The target was a transcription initiation protein from Microbacteriaceae, or possibly one domain of it: MTHYLISFPSEAMVLSEEDFAIVVDTSHDVVREMRDAGVLVFAGGIDEGTPPVRVGADNAVSTGTYPQTVGLTGGFTVIDVATREEAVQWAARVAAGCRCTQELRAFHPDDLSRP

The starting design was a 74-residue minibinder: GVYVETKKWKYLVLNLEKEEDRKIFKEVLEEIAKSEVEIIDDAVRFKKGNYLVIVRAQIIRGKTYVVVRWRLLN

Co-folded model of the target and the binder:
Amino acid sequence: MTHYLISFPSEAMVLSEEDFAIVVDTSHDVVREMRDAGVLVFAGGIDEGTPPVRVGADNAVSTGTYPQTVGLTGGFTVIDVATREEAVQWAARVAAGCRCTQELRAFHPDDLSRP
Amino acid sequence: GVYVETKKWKYLVLNLEKEEDRKIFKEVLEEIAKSEVEIIDDAVRFKKGNYLVIVRAQIIRGKTYVVVRWRLLN
């Protein structure tokens, strides 16, 4: 069993506001399918209305992101599946529901990350 | 409104900034009021004839949209 990250940046989803409203339903249908199949760990969209901050070990807070993560926006889904082939199949279903190509990344196994 | 079909569902998207869409939304609300409704995941679900109807509202960039989706019951 491995955790996989399925994600896309907001810029990858190019839709009219009306089509976006539909994609909210079709993407949530896929999330429900993941939950019903028992593979869903988390799904969420970044709240772009809340600007990101960097937080230091001393609790210092500064506005903005690292330069490399300025585009770390959009939707994120974490699943727990037995094989990469299963993860690809779920990512393809998410891509259909969101109407945009999904990035797929694997997490290292870590017992502390168990639900 | 904007009409779209997928394999399973038909969609009508209402932009409540448009008067035409507000008129249609009023008709949708009247239909909801006559129906036995179920609230699931911030949506209203009910039957109309042979159709399952689901209605949901959302805000996109400060505008209110209502998504009406329906499919045949089988």

The site was a helical face of the target, where the nonpolar F20, A21, I22 and V24 lay among the acidic E17, E18, D25 and D29, with R32 farther along. The binder covered it with strands and loops. Below, residues numbered 17 to 35 are the target's and all others the binder's. Every structure and outcome here was computed, not measured in a laboratory. Each trial was compared with the template, the best design up to that point.

## Trial 1: D41E/K63N

The binder's loop residue D41 formed a salt bridge with the target's R32, and K63 formed one with E17. What D41E/K63N did, in the prediction, was leave binding about as it was, so the template stayed. E41 made no steady contact and N63 only grazed E17. Both bridges seemed dispensable, perhaps because R61 and Y65 also held E17.

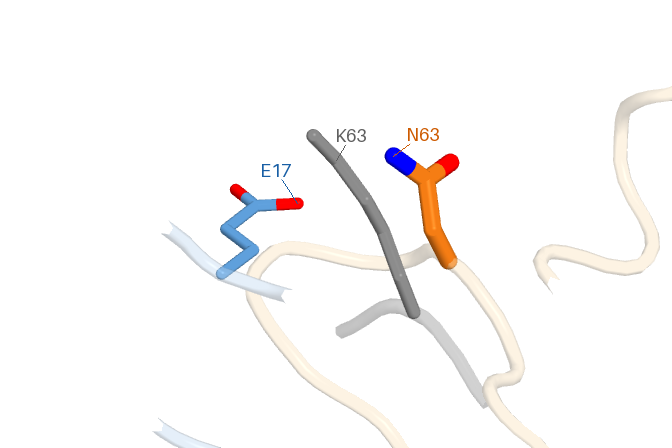
K63N beside the target's E17, with the old side chain gray, the new one orange and target residues blue. These views use one predicted model apiece and draw its polar contacts as dashes; the text goes by what most predictions agree on, which may be fewer bonds.

## Trial 2: Q58A

Q58, on strand 5, rested against the target's A21 and V24. Bearing Q58A, the binder was predicted to bind less strongly. Alanine kept no steady contact, probably being too short to reach the helix.

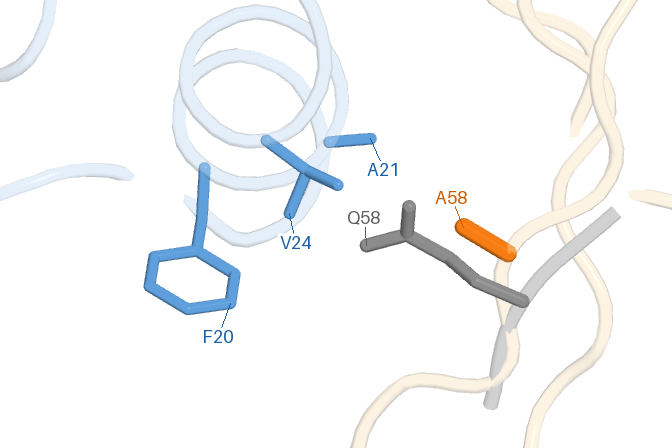
Q58A with the target's F20, A21 and V24.

## Trial 3: D41H/Q58I/I60F/V67I

Besides D41 and Q58, this trial changed I60, which touched E17, F20 and A21, and V67, which touched A21. Carrying these swaps, the binder was greatly impaired in predicted binding. No reliable pose emerged. Bulkier groups may have crowded A21, but no single swap could be blamed.

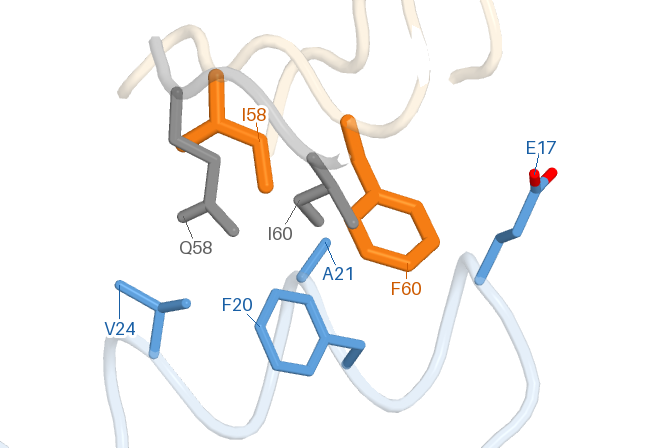
I60F and Q58I with the target's E17, F20, A21 and V24.

## Trial 4: W9G

W9, on strand 2, only brushed the target's D29. With W9G, the complex was expected to form about as readily, and the swap was not kept. Glycine made no steady contact, and R69 stopped packing against D25. A new salt bridge from K8 to the target's E33 may have compensated.

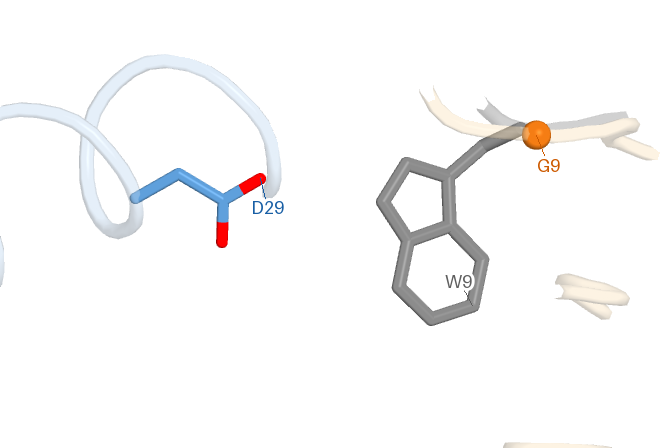
W9G with the target's D29.

## Trial 5: A43E/Q58Y/I60V/Y65F

A43 had no steady partner, Q58 and I60 flanked A21, and Y65 lay against E17 and E18, hydrogen-bonding to E17. These swaps left the binder with much weaker predicted binding. Its placement became uncertain. Losing the Y65 hydroxyl or forcing a ring into position 58 could each have contributed.

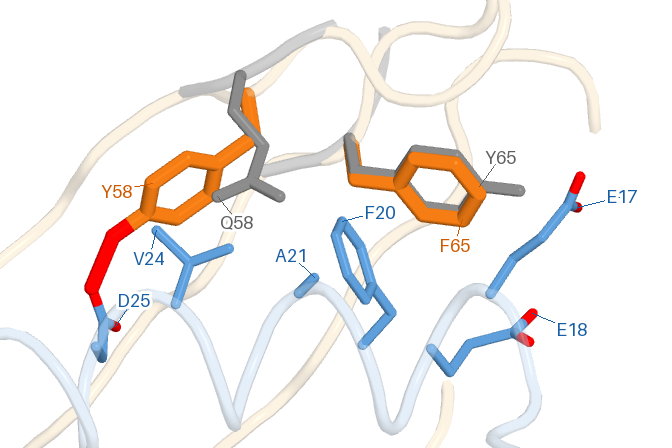
Y65F and Q58Y with the target's E17, E18, F20, A21, V24 and D25.

## Trial 6: Y11N/R69H

Y11 covered the target's I22, while R69 lay along D25 and formed a salt bridge with D29. What Y11N/R69H did was sharply reduce computed binding. The model found no dependable pose, plausibly because nonpolar cover and a positive charge were removed together.

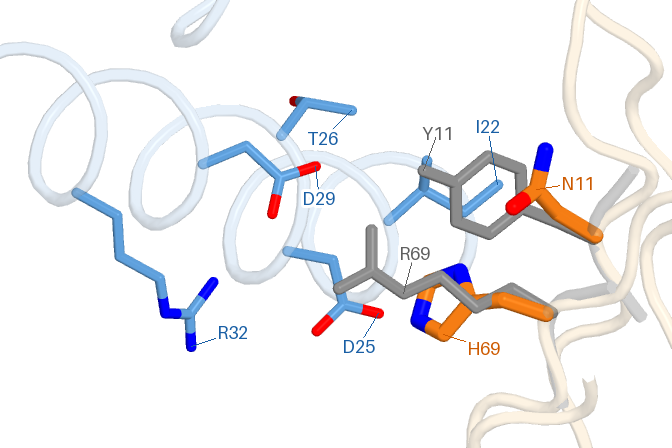
R69H and Y11N laid onto the template's pose, with the target's I22, D25, T26, D29 and R32.

## Trial 7: T6E/V67R

T6, in a loop, had no steady contact, and V67, on strand 6, sat against A21. Bearing T6E/V67R, the binder was predicted to bind far less strongly. No clear pose remained. A long, charged arginine probably suited the small nonpolar contact poorly, though T6E was not tested separately.

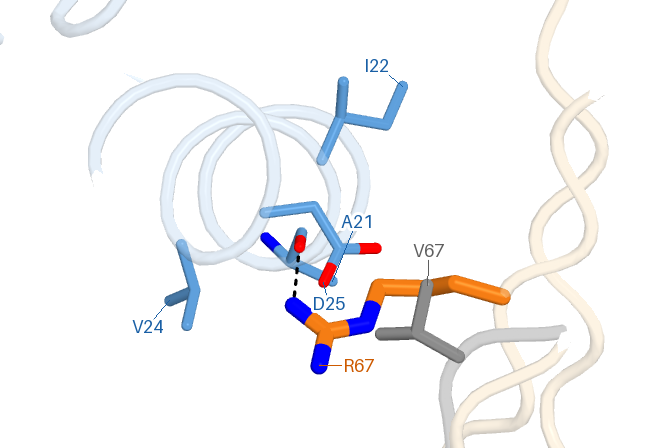
V67R with the target's A21, I22, V24 and D25.

## Trial 8: W9F/D41N/Q58M/I60P

W9 skimmed D29, D41 paired with R32, and Q58 and I60 met the helix around A21. Carrying these swaps, the binder was impaired in modelled binding. Its pose was unresolved. Proline lacks the backbone hydrogen used in strand pairing, making I60P one suspect among the four.

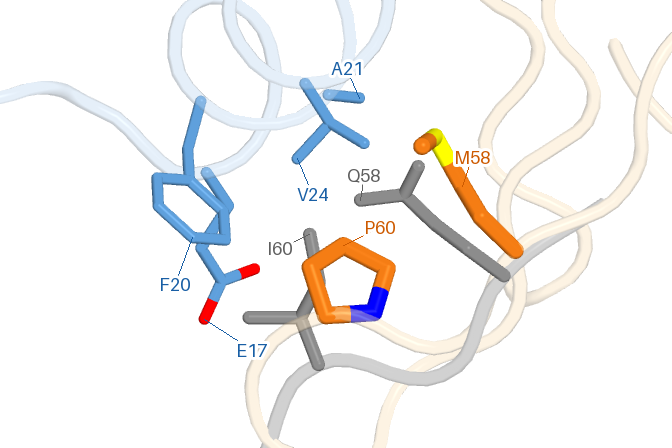
I60P and Q58M with the target's E17, F20, A21 and V24.

## Trial 9: V13E

V13, on strand 2, nestled against the target's E18 and I22. With V13E, the complex was expected to form far less readily. The binder could not be placed with confidence. Glutamate likely put a negative charge beside E18 while depriving I22 of a nonpolar partner.

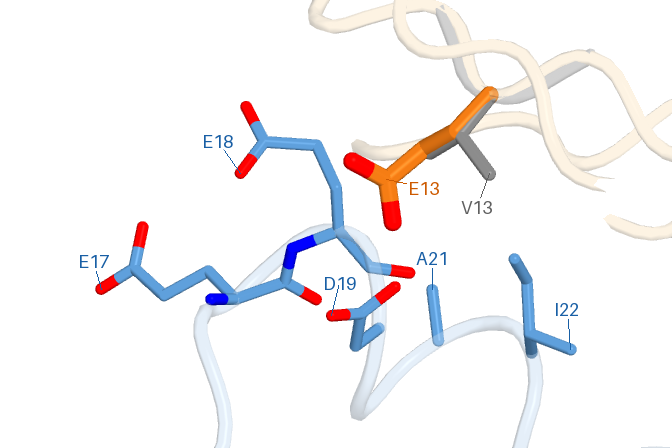
V13E laid onto the template's pose, with the target's E17, E18, D19, A21 and I22.

## Trial 10: R45W/I60V

R45, on strand 4, had no steady contact, while I60 touched E17, F20 and A21. R45W/I60V left the binder with tighter predicted binding, and this became the template. W45 lay against the target's R32, and V60 kept E17 and F20 but released A21. Q58 gained a hydrogen bond to the A21 backbone, and R69 a salt bridge with D25. An aromatic ring suits an arginine neighbour better than another positive charge does, though neither swap was tested alone.

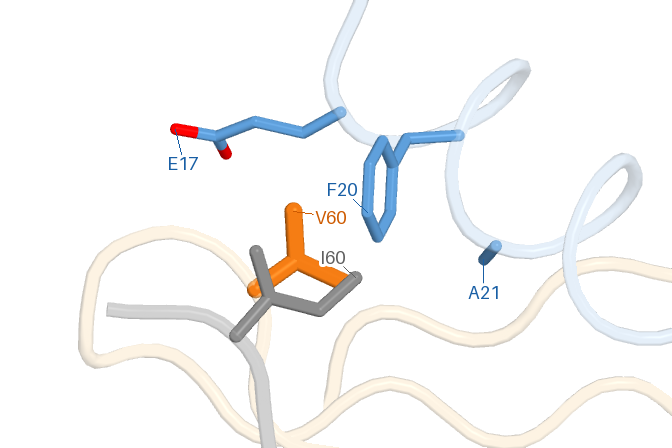
I60V with the target's E17, F20 and A21.

## Trial 11: Q58D

Q58 now both hydrogen-bonded to A21 and packed against A21 and V24. What Q58D did was greatly reduce predicted binding. Aspartate scarcely reached either residue, although R56 gained contact with V24. Like alanine, it was probably too short, and it also added negative charge near an acidic surface.

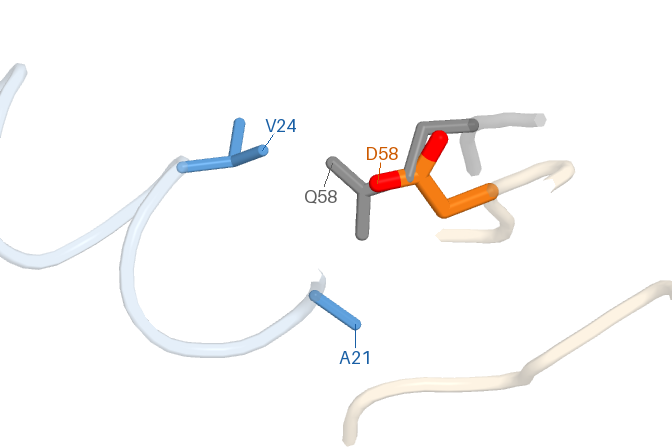
Q58D with the target's A21 and V24.

## Trial 12: W9G

In this template, W9 still only grazed D29. Bearing W9G, the binder was predicted to bind far less strongly. G9 had no steady contact, R69 again lost its packing against D25, and Y11 gained contacts with D25, including a hydrogen bond. The K8 bridge of trial 4 did not appear, but the contacts did not fully explain the contrast. A swap's effect evidently could depend on its background.

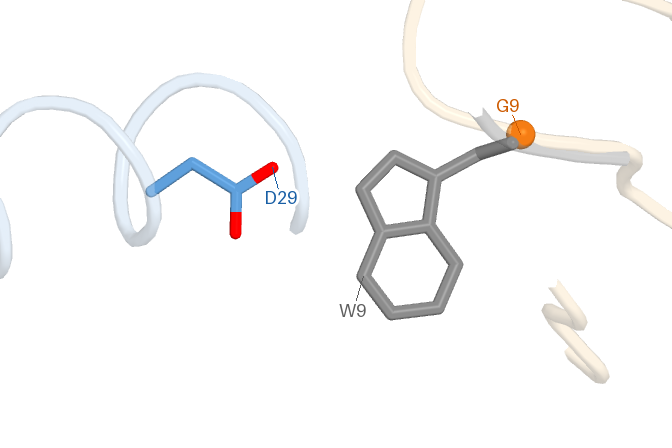
W9G with the target's D29.

## Trial 13: Y65N

Y65, on strand 6, hydrogen-bonded to E17 and lay across E17, E18 and A21. Carrying Y65N, the binder was severely impaired in computed binding. Asparagine merely brushed A21, and R61 lost its packing against E17. The small amide apparently could not replace the ring's reach and breadth.

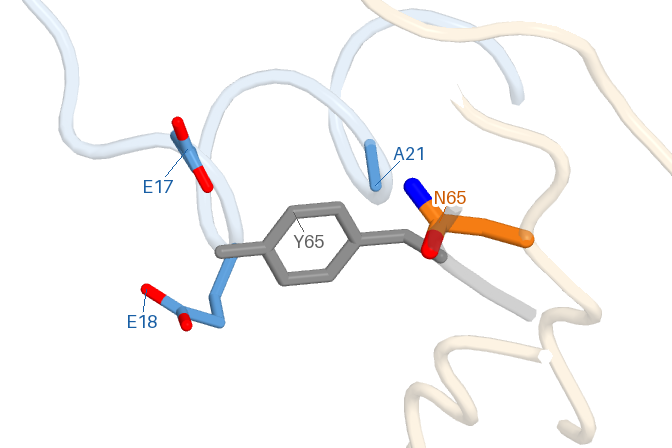
Y65N with the target's E17, E18 and A21.

## Trial 14: I59K

I59, on strand 5, made no steady contact with the target. With I59K, the complex was expected to form much less readily. Lysine made none either, yet the pose shifted. Neighbouring side chains on a strand point opposite ways, so I59 may have supported the fold behind Q58 and V60.

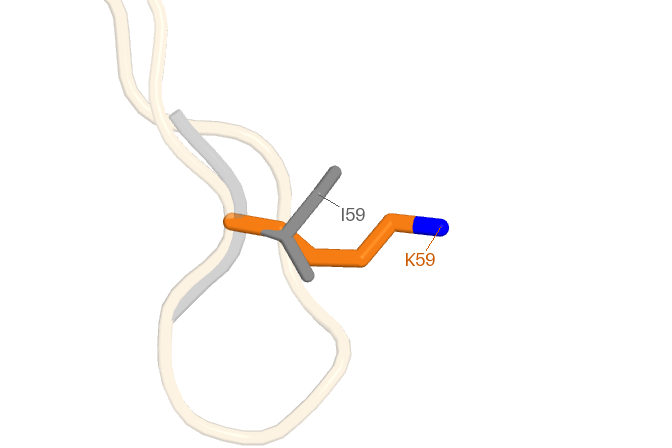
I59K with the old binder laid onto the new pose and no target residue close enough to draw.

## Trial 15: G1P/V37P/D42G/R71K

G1, V37 and D42 lay in loops and R71 on strand 6, none in steady contact with the target. These swaps left the binder with tighter predicted binding and were carried forward. The new residues also stayed clear, but R56 gained packing against V24 and D25. Altered loop shape may have helped, though no swap could be credited alone.

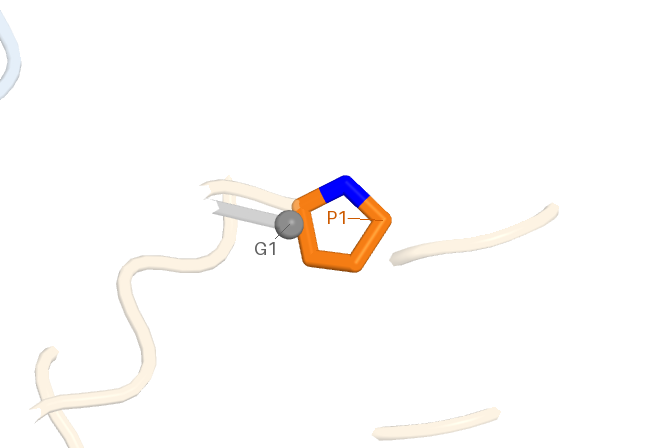
G1P, with no target residue close enough to draw.

## Trial 16: I54T

I54, on strand 5, had no steady partner on the target. What I54T did was boost predicted binding, giving a new template. Threonine lightly touched D25, while R56 stopped packing against D25 and Y65 against A21. A small polar group may have suited the acidic neighbourhood, but the contacts did not clearly account for the gain.

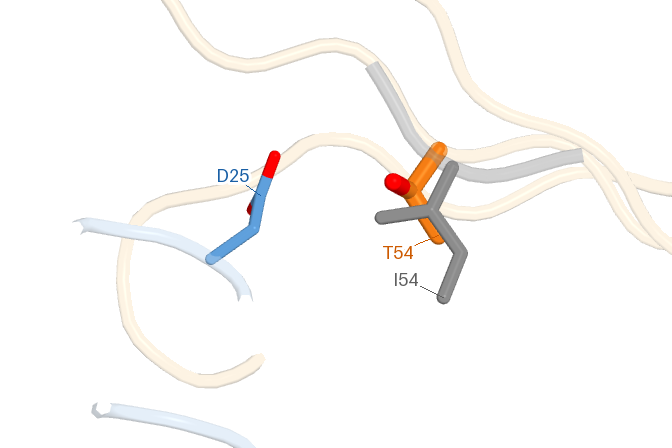
I54T with the target's D25.

## Trial 17: R69N

R69 formed salt bridges with both D25 and D29, despite lying near the target's positive R32. Bearing R69N, the binder was predicted to bind far less strongly. No trustworthy pose survived, as in trial 6. Arginine's length and charge were probably needed to span the two aspartates.

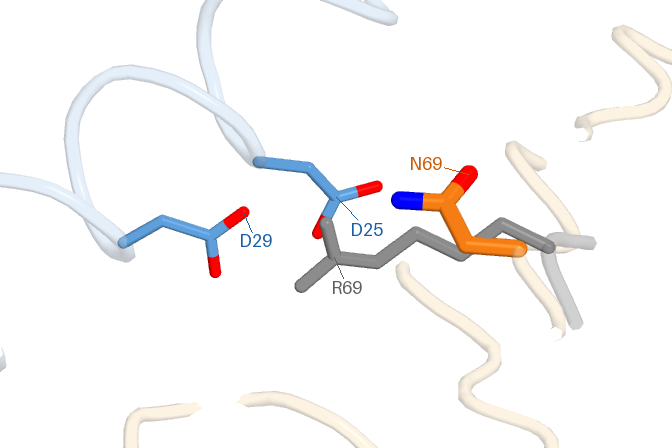
R69N laid onto the template's pose, with the target's D25 and D29.

## Trial 18: Y3F/W45R/Q58E/V60I

Y3 had no steady contact, W45 lay against R32, Q58 against A21, and V60 against E17 and F20. Carrying these swaps, the binder was greatly impaired in modelled binding. E58 and I60 both touched A21, and Y11 and R56 found new contacts. However, R45 lost R32, D41 lost a bridge to R35, and R56 left H28. Undoing trial 10 and adding an acid at position 58 could both have mattered.

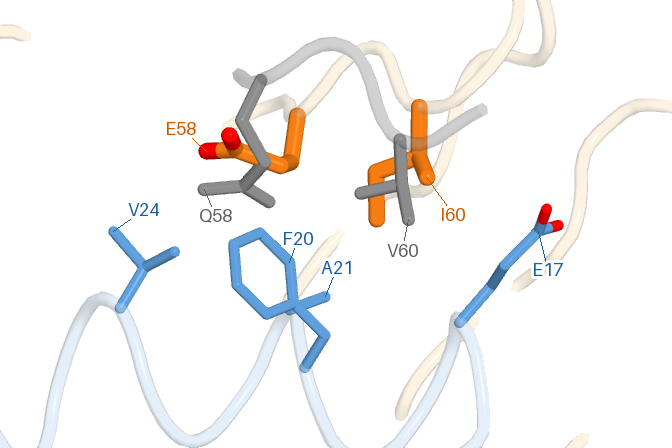
V60I and Q58E with the target's E17, F20, A21 and V24.

## The final design

The best design, from trial 16, carried G1P/V37P/D42G/R45W/I54T/I60V/R71K and had far better predicted binding than the start, with a confidently modelled interface: PVYVETKKWKYLVLNLEKEEDRKIFKEVLEEIAKSEPEIIDGAVWFKKGNYLVTVRAQIVRGKTYVVVRWKLLN

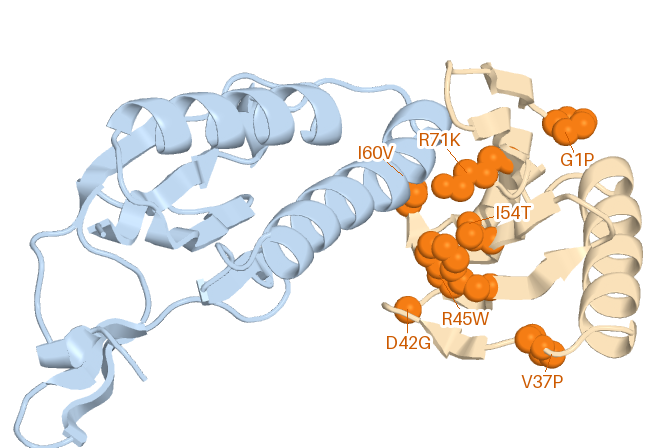
The final complex, with the target pale blue, the binder pale orange and the changed side chains as orange spheres.

For this target, the predictions favored a nonpolar centre with charged partners around it. The binder's V2, V4, Y11 and V13 covered E18 and I22, while V60 and V67 met F20 and A21. Position 58 did best with glutamine's neutral reach, and position 65 with tyrosine against E17. Arginines at 56 and 69 paired with the acidic D25, and R69, which also reached D29, proved costly to replace. Tryptophan at 45 against R32, alongside valine at 60, and threonine at 54 were also favored, whereas the salt bridges from D41 and K63 seemed optional in the starting design.

The predictions argued against acids at 13 and 58, short side chains at 58, 65 and 69, and probably extra bulk near A21. They also favored keeping W9 and I59, which mattered despite having little or no contact with the target.